# Side-chain swaps in a nanobody against a response regulator

The target is a response regulator from Alphaproteobacteria, possibly a single domain of the protein.

Target sequence: MRTIAVVDDSPSMLQGLGRLLSAHGFHVRTFASAEAFLEAYVECEADCLLLDIHLGGISGIDLQRQLIALGSELPVIMMTAIHNEVTRQEAFDAGCVAYLKKPFLSKLLIDAIGRIP

Starting nanobody, numbered sequentially rather than by an antibody scheme: EVQLVESGGGLVQAGGSLRLFCAASGFTVSDFNIAWLRQAPGKRREWVATINSRGTTYYADSVKDRFTISRDNAKNTVSLQMNSLKPEDTAIYFCARLPSYRSRNREDRRVYWGQGTQVTVSS

Folding the sequences together gives this model.
Amino acid sequence: MRTIAVVDDSPSMLQGLGRLLSAHGFHVRTFASAEAFLEAYVECEADCLLLDIHLGGISGIDLQRQLIALGSELPVIMMTAIHNEVTRQEAFDAGCVAYLKKPFLSKLLIDAIGRIP
Amino acid sequence: EVQLVESGGGLVQAGGSLRLFCAASGFTVSDFNIAWLRQAPGKRREWVATINSRGTTYYADSVKDRFTISRDNAKNTVSLQMNSLKPEDTAIYFCARLPSYRSRNREDRRVYWGQGTQVTVSS
Repeated sequence: MRTIAVVDDSPSMLQGLGRLLSAHGFHVRTFASAEAFLEAYVECEADCLLLDIHLGGISGIDLQRQLIALGSELPVIMMTAIHNEVTRQEAFDAGCVAYLKKPFLSKLLIDAIGRIP
Repeated sequence: EVQLVESGGGLVQAGGSLRLFCAASGFTVSDFNIAWLRQAPGKRREWVATINSRGTTYYADSVKDRFTISRDNAKNTVSLQMNSLKPEDTAIYFCARLPSYRSRNREDRRVYWGQGTQVTVSS
């Protein structure tokens, strides 16, 4: 069973994504902030991180940069409600493997997770 | 069975040096990313250094230029050379095998921890 970590500062988004991913057979760990995830990232043993770019503390792009600086190879799928080409380019420059515009169809998320080896 | 066993901890005066060793069994160290983390009294466990499967090394800012992580593939060990030690380096030091995200083997996607070795730096 693959474990998906989800970082989003919206409680309703965390609940919704948790239910969706669980229904697709994933174990889900949710985090309300980038800081909370950093404290747990090694021990949570996630196979993939689903990461909101716009967080109340450090941004999702900054979190990904910090993970890279720690030598992390955890695959990261970024999501955002505010889509523009600058942000998209920053997300890929920071090393994410996929980028999803909110709201997204469940199939797009599940397919993106499925492309991670 | 995957195991990691740390050794080399002890008491040392500030400014001194120690070398920690992480002996691995049940897997080949060069196939995984191996990290050192530490936990000081009353604090959360913090990342110290990583060596990836290709031999690239990464360091926390607090230990950069003082600590060196290295790997001995013949002995299947990873070591942490700690120089210019400070009292704030006092902690239990753990080695950990980080997940291999390219492996289809479920056991390769788990984190394995050693039991830790105590380092105490006196002022």

All structures and binding outcomes here are computed predictions, not experimental measurements.

## S to R at position 100

Swapping S to R at position 100, in CDR3, is predicted to impair binding. The binder's S100 has no steady contact with the target, and the mutant cannot be placed with confidence, so the contacts do not explain the result. The starting design remains the incumbent.

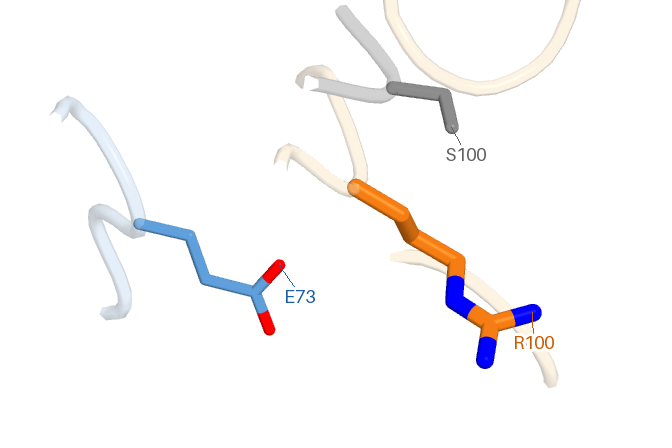
S to R at position 100 near target E73, with the old side chain gray, the new one orange and the target blue. Each close-up shows one of several predicted models, with close polar atoms joined by dashes; the description keeps to bonds found in a majority of the models.

## Y to F at position 58 and R to T at position 110

Together, Y to F at position 58 (CDR2) and R to T at position 110 (CDR3) are computed to be unfavorable, and neither is kept. In the incumbent, Y58 rests against target L70 and G71, while R110 only grazes target E45. The mutant lacks a hydroxyl and a positive charge and has no reliable pose, leaving open which loss matters.

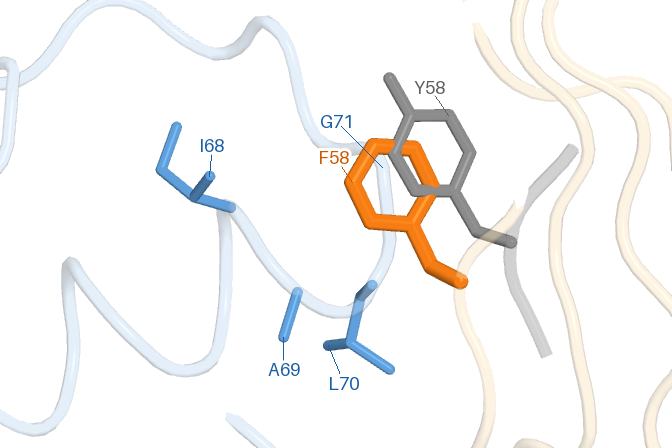
Y to F at position 58, with target I68, A69, L70 and G71.

## R to H at position 110

The swap of R to H at position 110 is predicted to be harmless but no improvement, so the incumbent stays. Where the arginine brushes target E45, the histidine hydrogen-bonds to it. Elsewhere, binder L98 gains packing against target V42, while binder R106 comes near the like-charged target R2. These effects may offset each other.

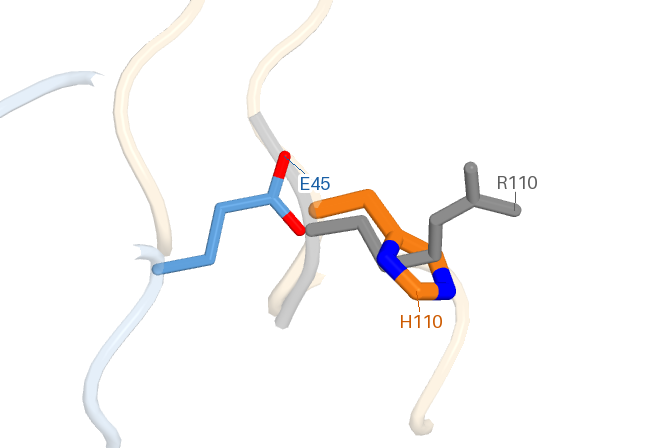
R to H at position 110, with target E45.

## Y to E at position 58

Computed binding goes down with Y to E at position 58, and the swap is dropped. The ring lying against target L70 and G71 gives way to a carboxylate, and no dependable complex emerges. A negative charge is plausibly a poor neighbor for this largely nonpolar patch.

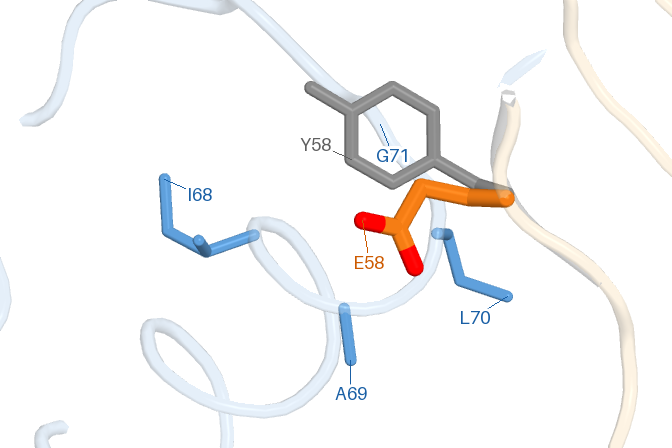
Y to E at position 58, overlaid on the incumbent's pose, with target I68, A69, L70 and G71.

## Y to I at position 101 and R to V at position 106

The CDR3 mutant with Y to I at position 101 and R to V at position 106 is predicted to impair binding severely and is discarded. Binder Y101 hydrogen-bonds to the backbone of target A46 and lies against target D47, E73, L74 and P75. Binder R106 bonds to the backbone of target M1 and forms a salt bridge with target D47. The mutant's pose is uncertain, but neither aliphatic side chain could supply those polar bonds.

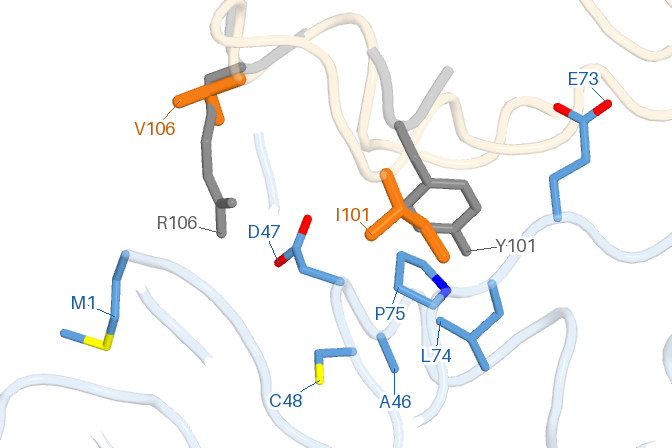
Y to I at position 101 and R to V at position 106, overlaid on the incumbent's pose near target M1, A46, D47 and E73.

## N to S at position 33, Y to G at position 58 and V to T at position 111

Combining N to S at position 33 (CDR1), Y to G at position 58 and V to T at position 111 (CDR3) is predicted to improve binding, and this mutant becomes the incumbent.

Binder N33 hydrogen-bonds to target E73, whereas the shorter S33 sits against target G71 and bonds to its backbone. Binder G58 gives up the ring's packing on target L70 and G71 and only skims target A69. Binder T111 retains valine's contact with target V42, adds a hydrogen bond to that residue's backbone, and bonds through its own backbone to target E45. Threonine may suit this spot because it offers a hydroxyl on a valine-like shape.

Elsewhere, binder T50 and L98 gain packing against target L70 and V42, respectively, and binder S100 picks up a hydrogen bond to target E73. No single swap can be given the credit.

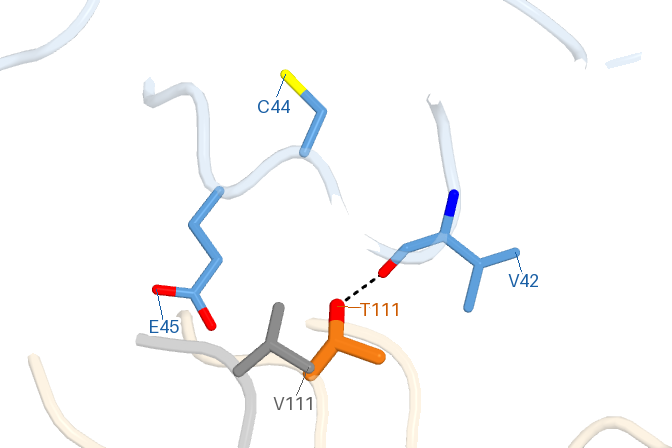
V to T at position 111, with target V42, C44 and E45.

## Y to F at position 101

Computed binding is essentially unchanged by Y to F at position 101, and the incumbent keeps its tyrosine. The hydrogen bond to the backbone of target A46 disappears, as does the backbone bond from binder T111 to target E45. The ring still meets target D47, E73, L74 and P75, suggesting that it matters more than the hydroxyl.

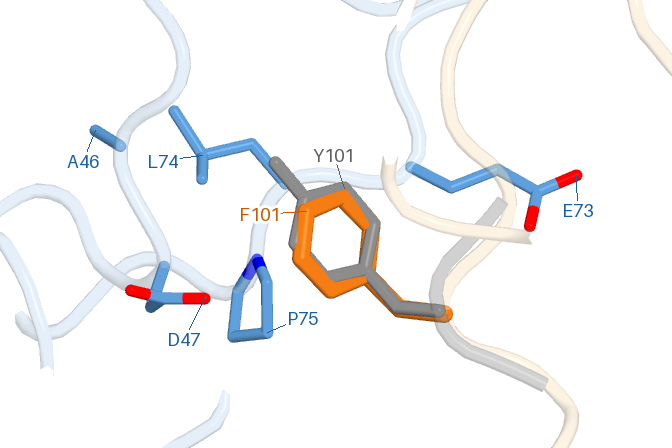
Y to F at position 101, with target A46, D47, E73, L74 and P75.

## S to L at position 33 and R to W at position 109

Pairing S to L at position 33 with R to W at position 109 (CDR3) is predicted to be very harmful, and the incumbent stands. Binder S33 fits against target G71, while binder R109 forms a salt bridge with target D47 and bonds to the backbone of target P117. Leucine may crowd the first site and tryptophan cannot replace the charge, though no trustworthy pose confirms either explanation.

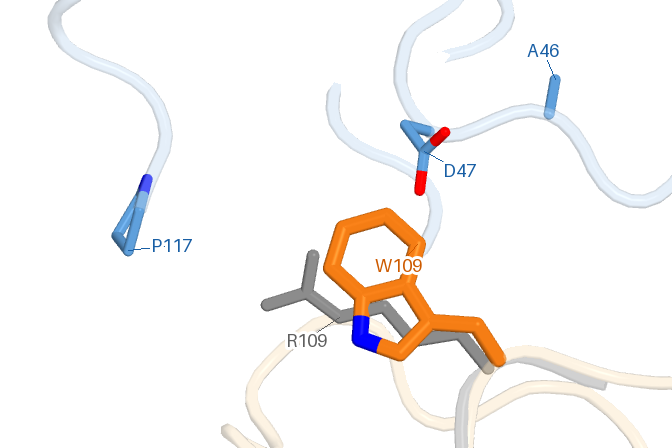
R to W at position 109, overlaid on the incumbent's pose, with target A46, D47 and P117.

## L to T at position 98, R to N at position 109 and T to R at position 111

Computed binding falls sharply with the CDR3 swaps L to T at position 98, R to N at position 109 and T to R at position 111. None is retained. In the incumbent, L98 touches target V42 and G71, R109 pairs with target D47, and T111 nestles against target V42. The mutant has no clear placement. The lost salt bridge or a bulky arginine beside target V42 could be responsible.

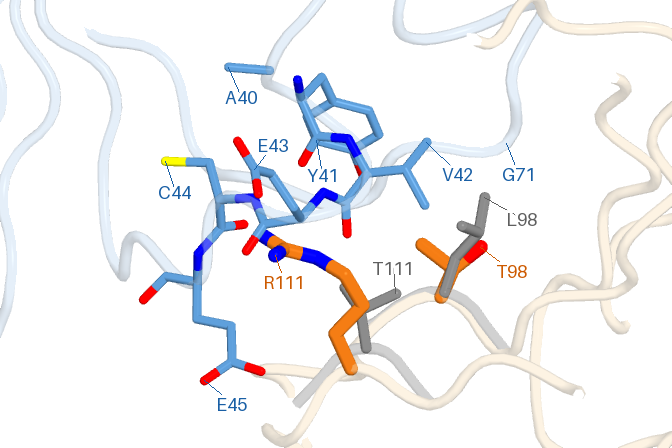
T to R at position 111 and L to T at position 98, overlaid on the incumbent's pose near target V42, E45 and G71.

## A to I at position 96, Y to Q at position 101 and R to N at position 106

A CDR3 mutant carrying A to I at position 96, Y to Q at position 101 and R to N at position 106 is computed to be unfavorable and is set aside. Binder A96 scarcely reaches target V42, but the other swaps remove the ring against target L74 and P75 and a salt bridge to target D47. Neutral amides probably replace these poorly, although the new geometry is unresolved.

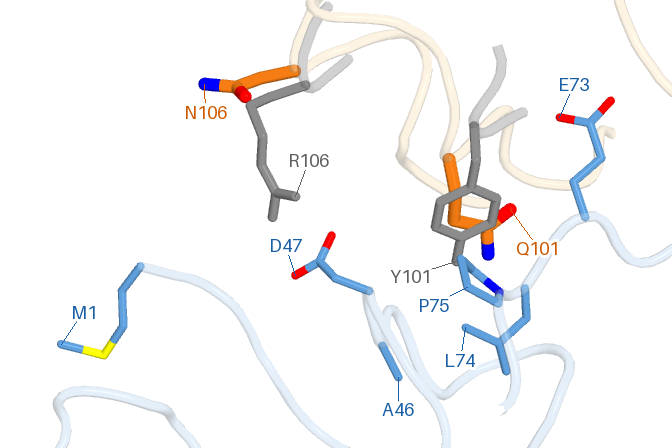
Y to Q at position 101 and R to N at position 106, near target A46, D47, L74 and P75.

## S to K at position 100 and Y to L at position 101

With S to K at position 100 and Y to L at position 101, computed binding drops steeply, so the incumbent holds. The swaps remove the serine hydroxyl that bonds to target E73 and the ring spanning target D47, E73, L74 and P75. No convincing pose results. Leucine may be unable to mimic a flat ring, but its effect cannot be separated from the lysine's.

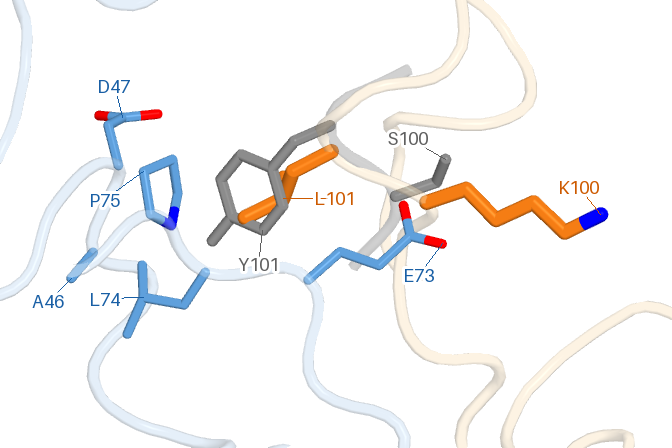
Y to L at position 101 and S to K at position 100, near target D47, E73, L74 and P75.

## Y to F at position 101, R to N at position 102 and R to P at position 106

The CDR3 combination of Y to F at position 101, R to N at position 102 and R to P at position 106 is predicted to be strongly harmful and is rejected. Binder R102 and R106 form salt bridges with target E73 and D47, respectively. The mutant's contacts are uncertain, but phenylalanine alone is tolerated, which points to the lost charges or to proline constraining the loop.

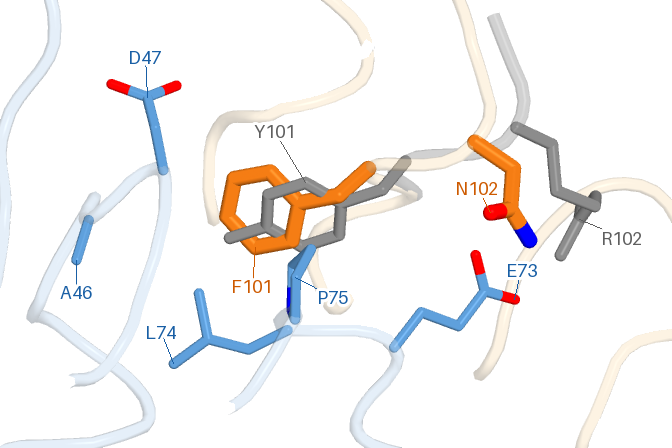
Y to F at position 101 and R to N at position 102, overlaid on the incumbent's pose near target D47, E73 and P75.

## G to Y at position 58, R to G at position 102 and R to K at position 110

Swapping G to Y at position 58, R to G at position 102 and R to K at position 110 is computed to be highly unfavorable, leaving the incumbent in place. The mutant returns bulk near target A69, removes a salt bridge to target E73 and alters a side chain resting on target E45. It cannot be positioned reliably. Losing binder R102 is one plausible cause, since glycine also loosens the loop.

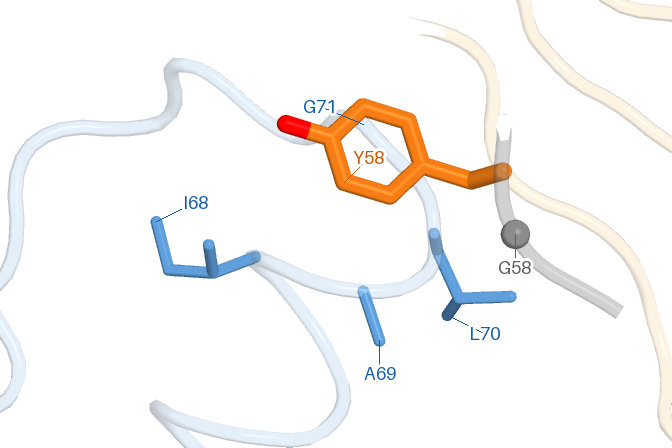
G to Y at position 58, with target I68, A69, L70 and G71.

## S to R at position 100 in the current incumbent

In this background, S to R at position 100 is predicted to improve binding greatly, and the mutant becomes the incumbent. The serine's hydrogen bond to target E73 gives way to a glancing contact, and the nanobody shifts on the target. Binder S33 leaves target G71 and bonds to the backbone of target L70. In the binder's framework, R45 gains packing against target E43, while R44 loses its salt bridge with target E39 and approaches the like-charged target R29.

These mixed changes do not readily explain so large a gain. The same swap is predicted to be harmful in the starting design, so its effect appears to depend on the intervening swaps.

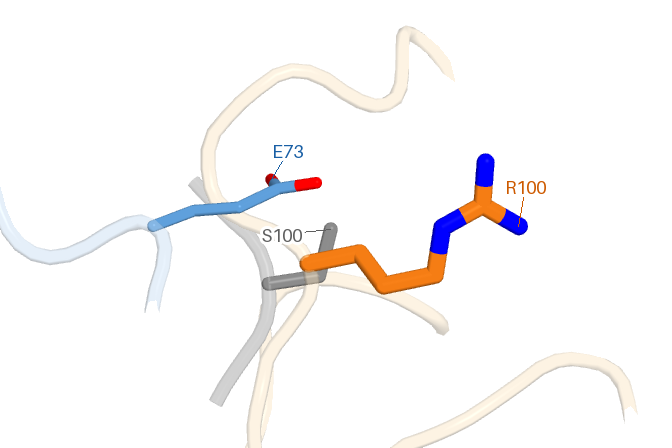
S to R at position 100, with target E73.

## T to A at position 50, R to L at position 102 and T to S at position 111

Computed binding goes far down with T to A at position 50 (CDR2), R to L at position 102 and T to S at position 111, and all are dropped. In the incumbent, T50 hydrogen-bonds to target Y41 and touches target L70, R102 lies along target E73, and T111 meets target E45. The mutant lacks a credible pose, and the missing hydroxyl, charge or methyl group could each contribute.

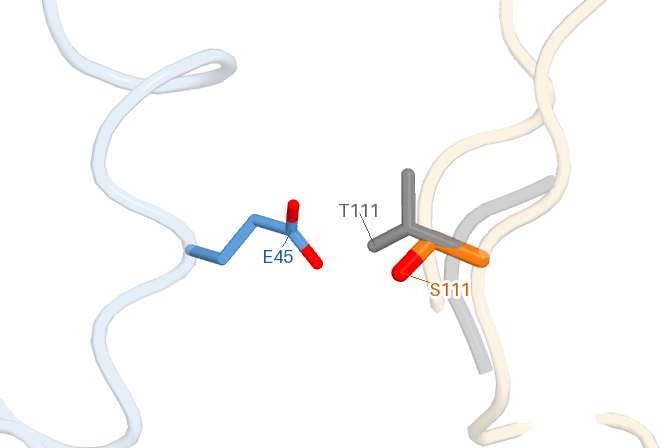
T to S at position 111, overlaid on the incumbent's pose, with target E45.

## L to T at position 98 and Y to F at position 101

Together, L to T at position 98 and Y to F at position 101 are predicted to be very helpful, and both are kept. Binder L98 contacts target Y41 and V42, whereas the smaller T98 keeps only V42. Binder F101 loses the hydrogen bond to target A46 but preserves the contacts with target E73, L74 and P75 and adds target D47. Binder R44 gains a salt bridge with target E43, and binder N52 stops packing against target L70.

Phenylalanine alone makes no predicted difference in an earlier incumbent, but the pose has since moved, so the gain belongs to the pair.

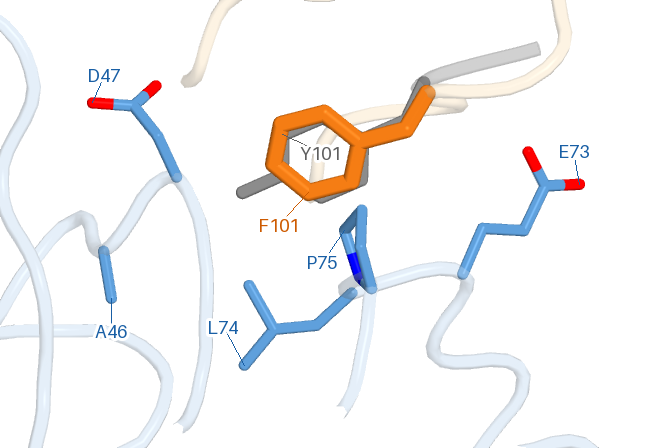
Y to F at position 101, with target A46, D47, E73, L74 and P75.

## The final design and what the predictions favor

The best design overall carries N to S at position 33, Y to G at position 58, L to T at position 98, S to R at position 100, Y to F at position 101 and V to T at position 111. Its interface is modelled with confidence, and its predicted binding is far better than that of the start.

Final sequence: EVQLVESGGGLVQAGGSLRLFCAASGFTVSDFSIAWLRQAPGKRREWVATINSRGTTGYADSVKDRFTISRDNAKNTVSLQMNSLKPEDTAIYFCARTPRFRSRNREDRRTYWGQGTQVTVSS

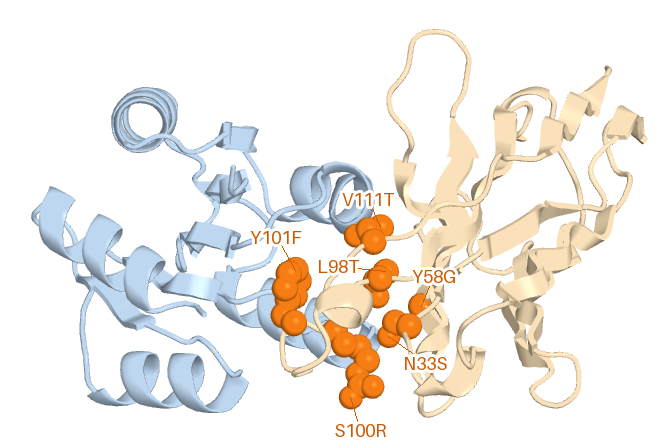
The final complex, with the target pale blue, the binder pale orange and side chains that differ from the start as orange spheres.

The predictions favor an aromatic ring at binder position 101, against target D47, E73, L74 and P75, with the hydroxyl optional. Around target V42, E43 and E45, they favor compact threonines at binder positions 98 and 111, alongside framework L37 and W113. Near target Y41 and L70, the binder's small polar S33 and T50 supply hydrogen bonds, while framework W47 covers target L38, E39, Y41 and L70. The framework contacts are modelled but untested by swaps. Binder position 58 can do without a ring, and arginine at position 100 is favored only in the background containing S33, G58 and T111.

The predictions disfavor glutamate at binder position 58. On the weaker evidence of combined swaps, they also argue against nonaromatic residues at position 101, bulky ones at positions 33 and 111, and removing the binder's arginines at positions 102, 106 and 109, which plausibly complement the acidic surface around target D47 and E73.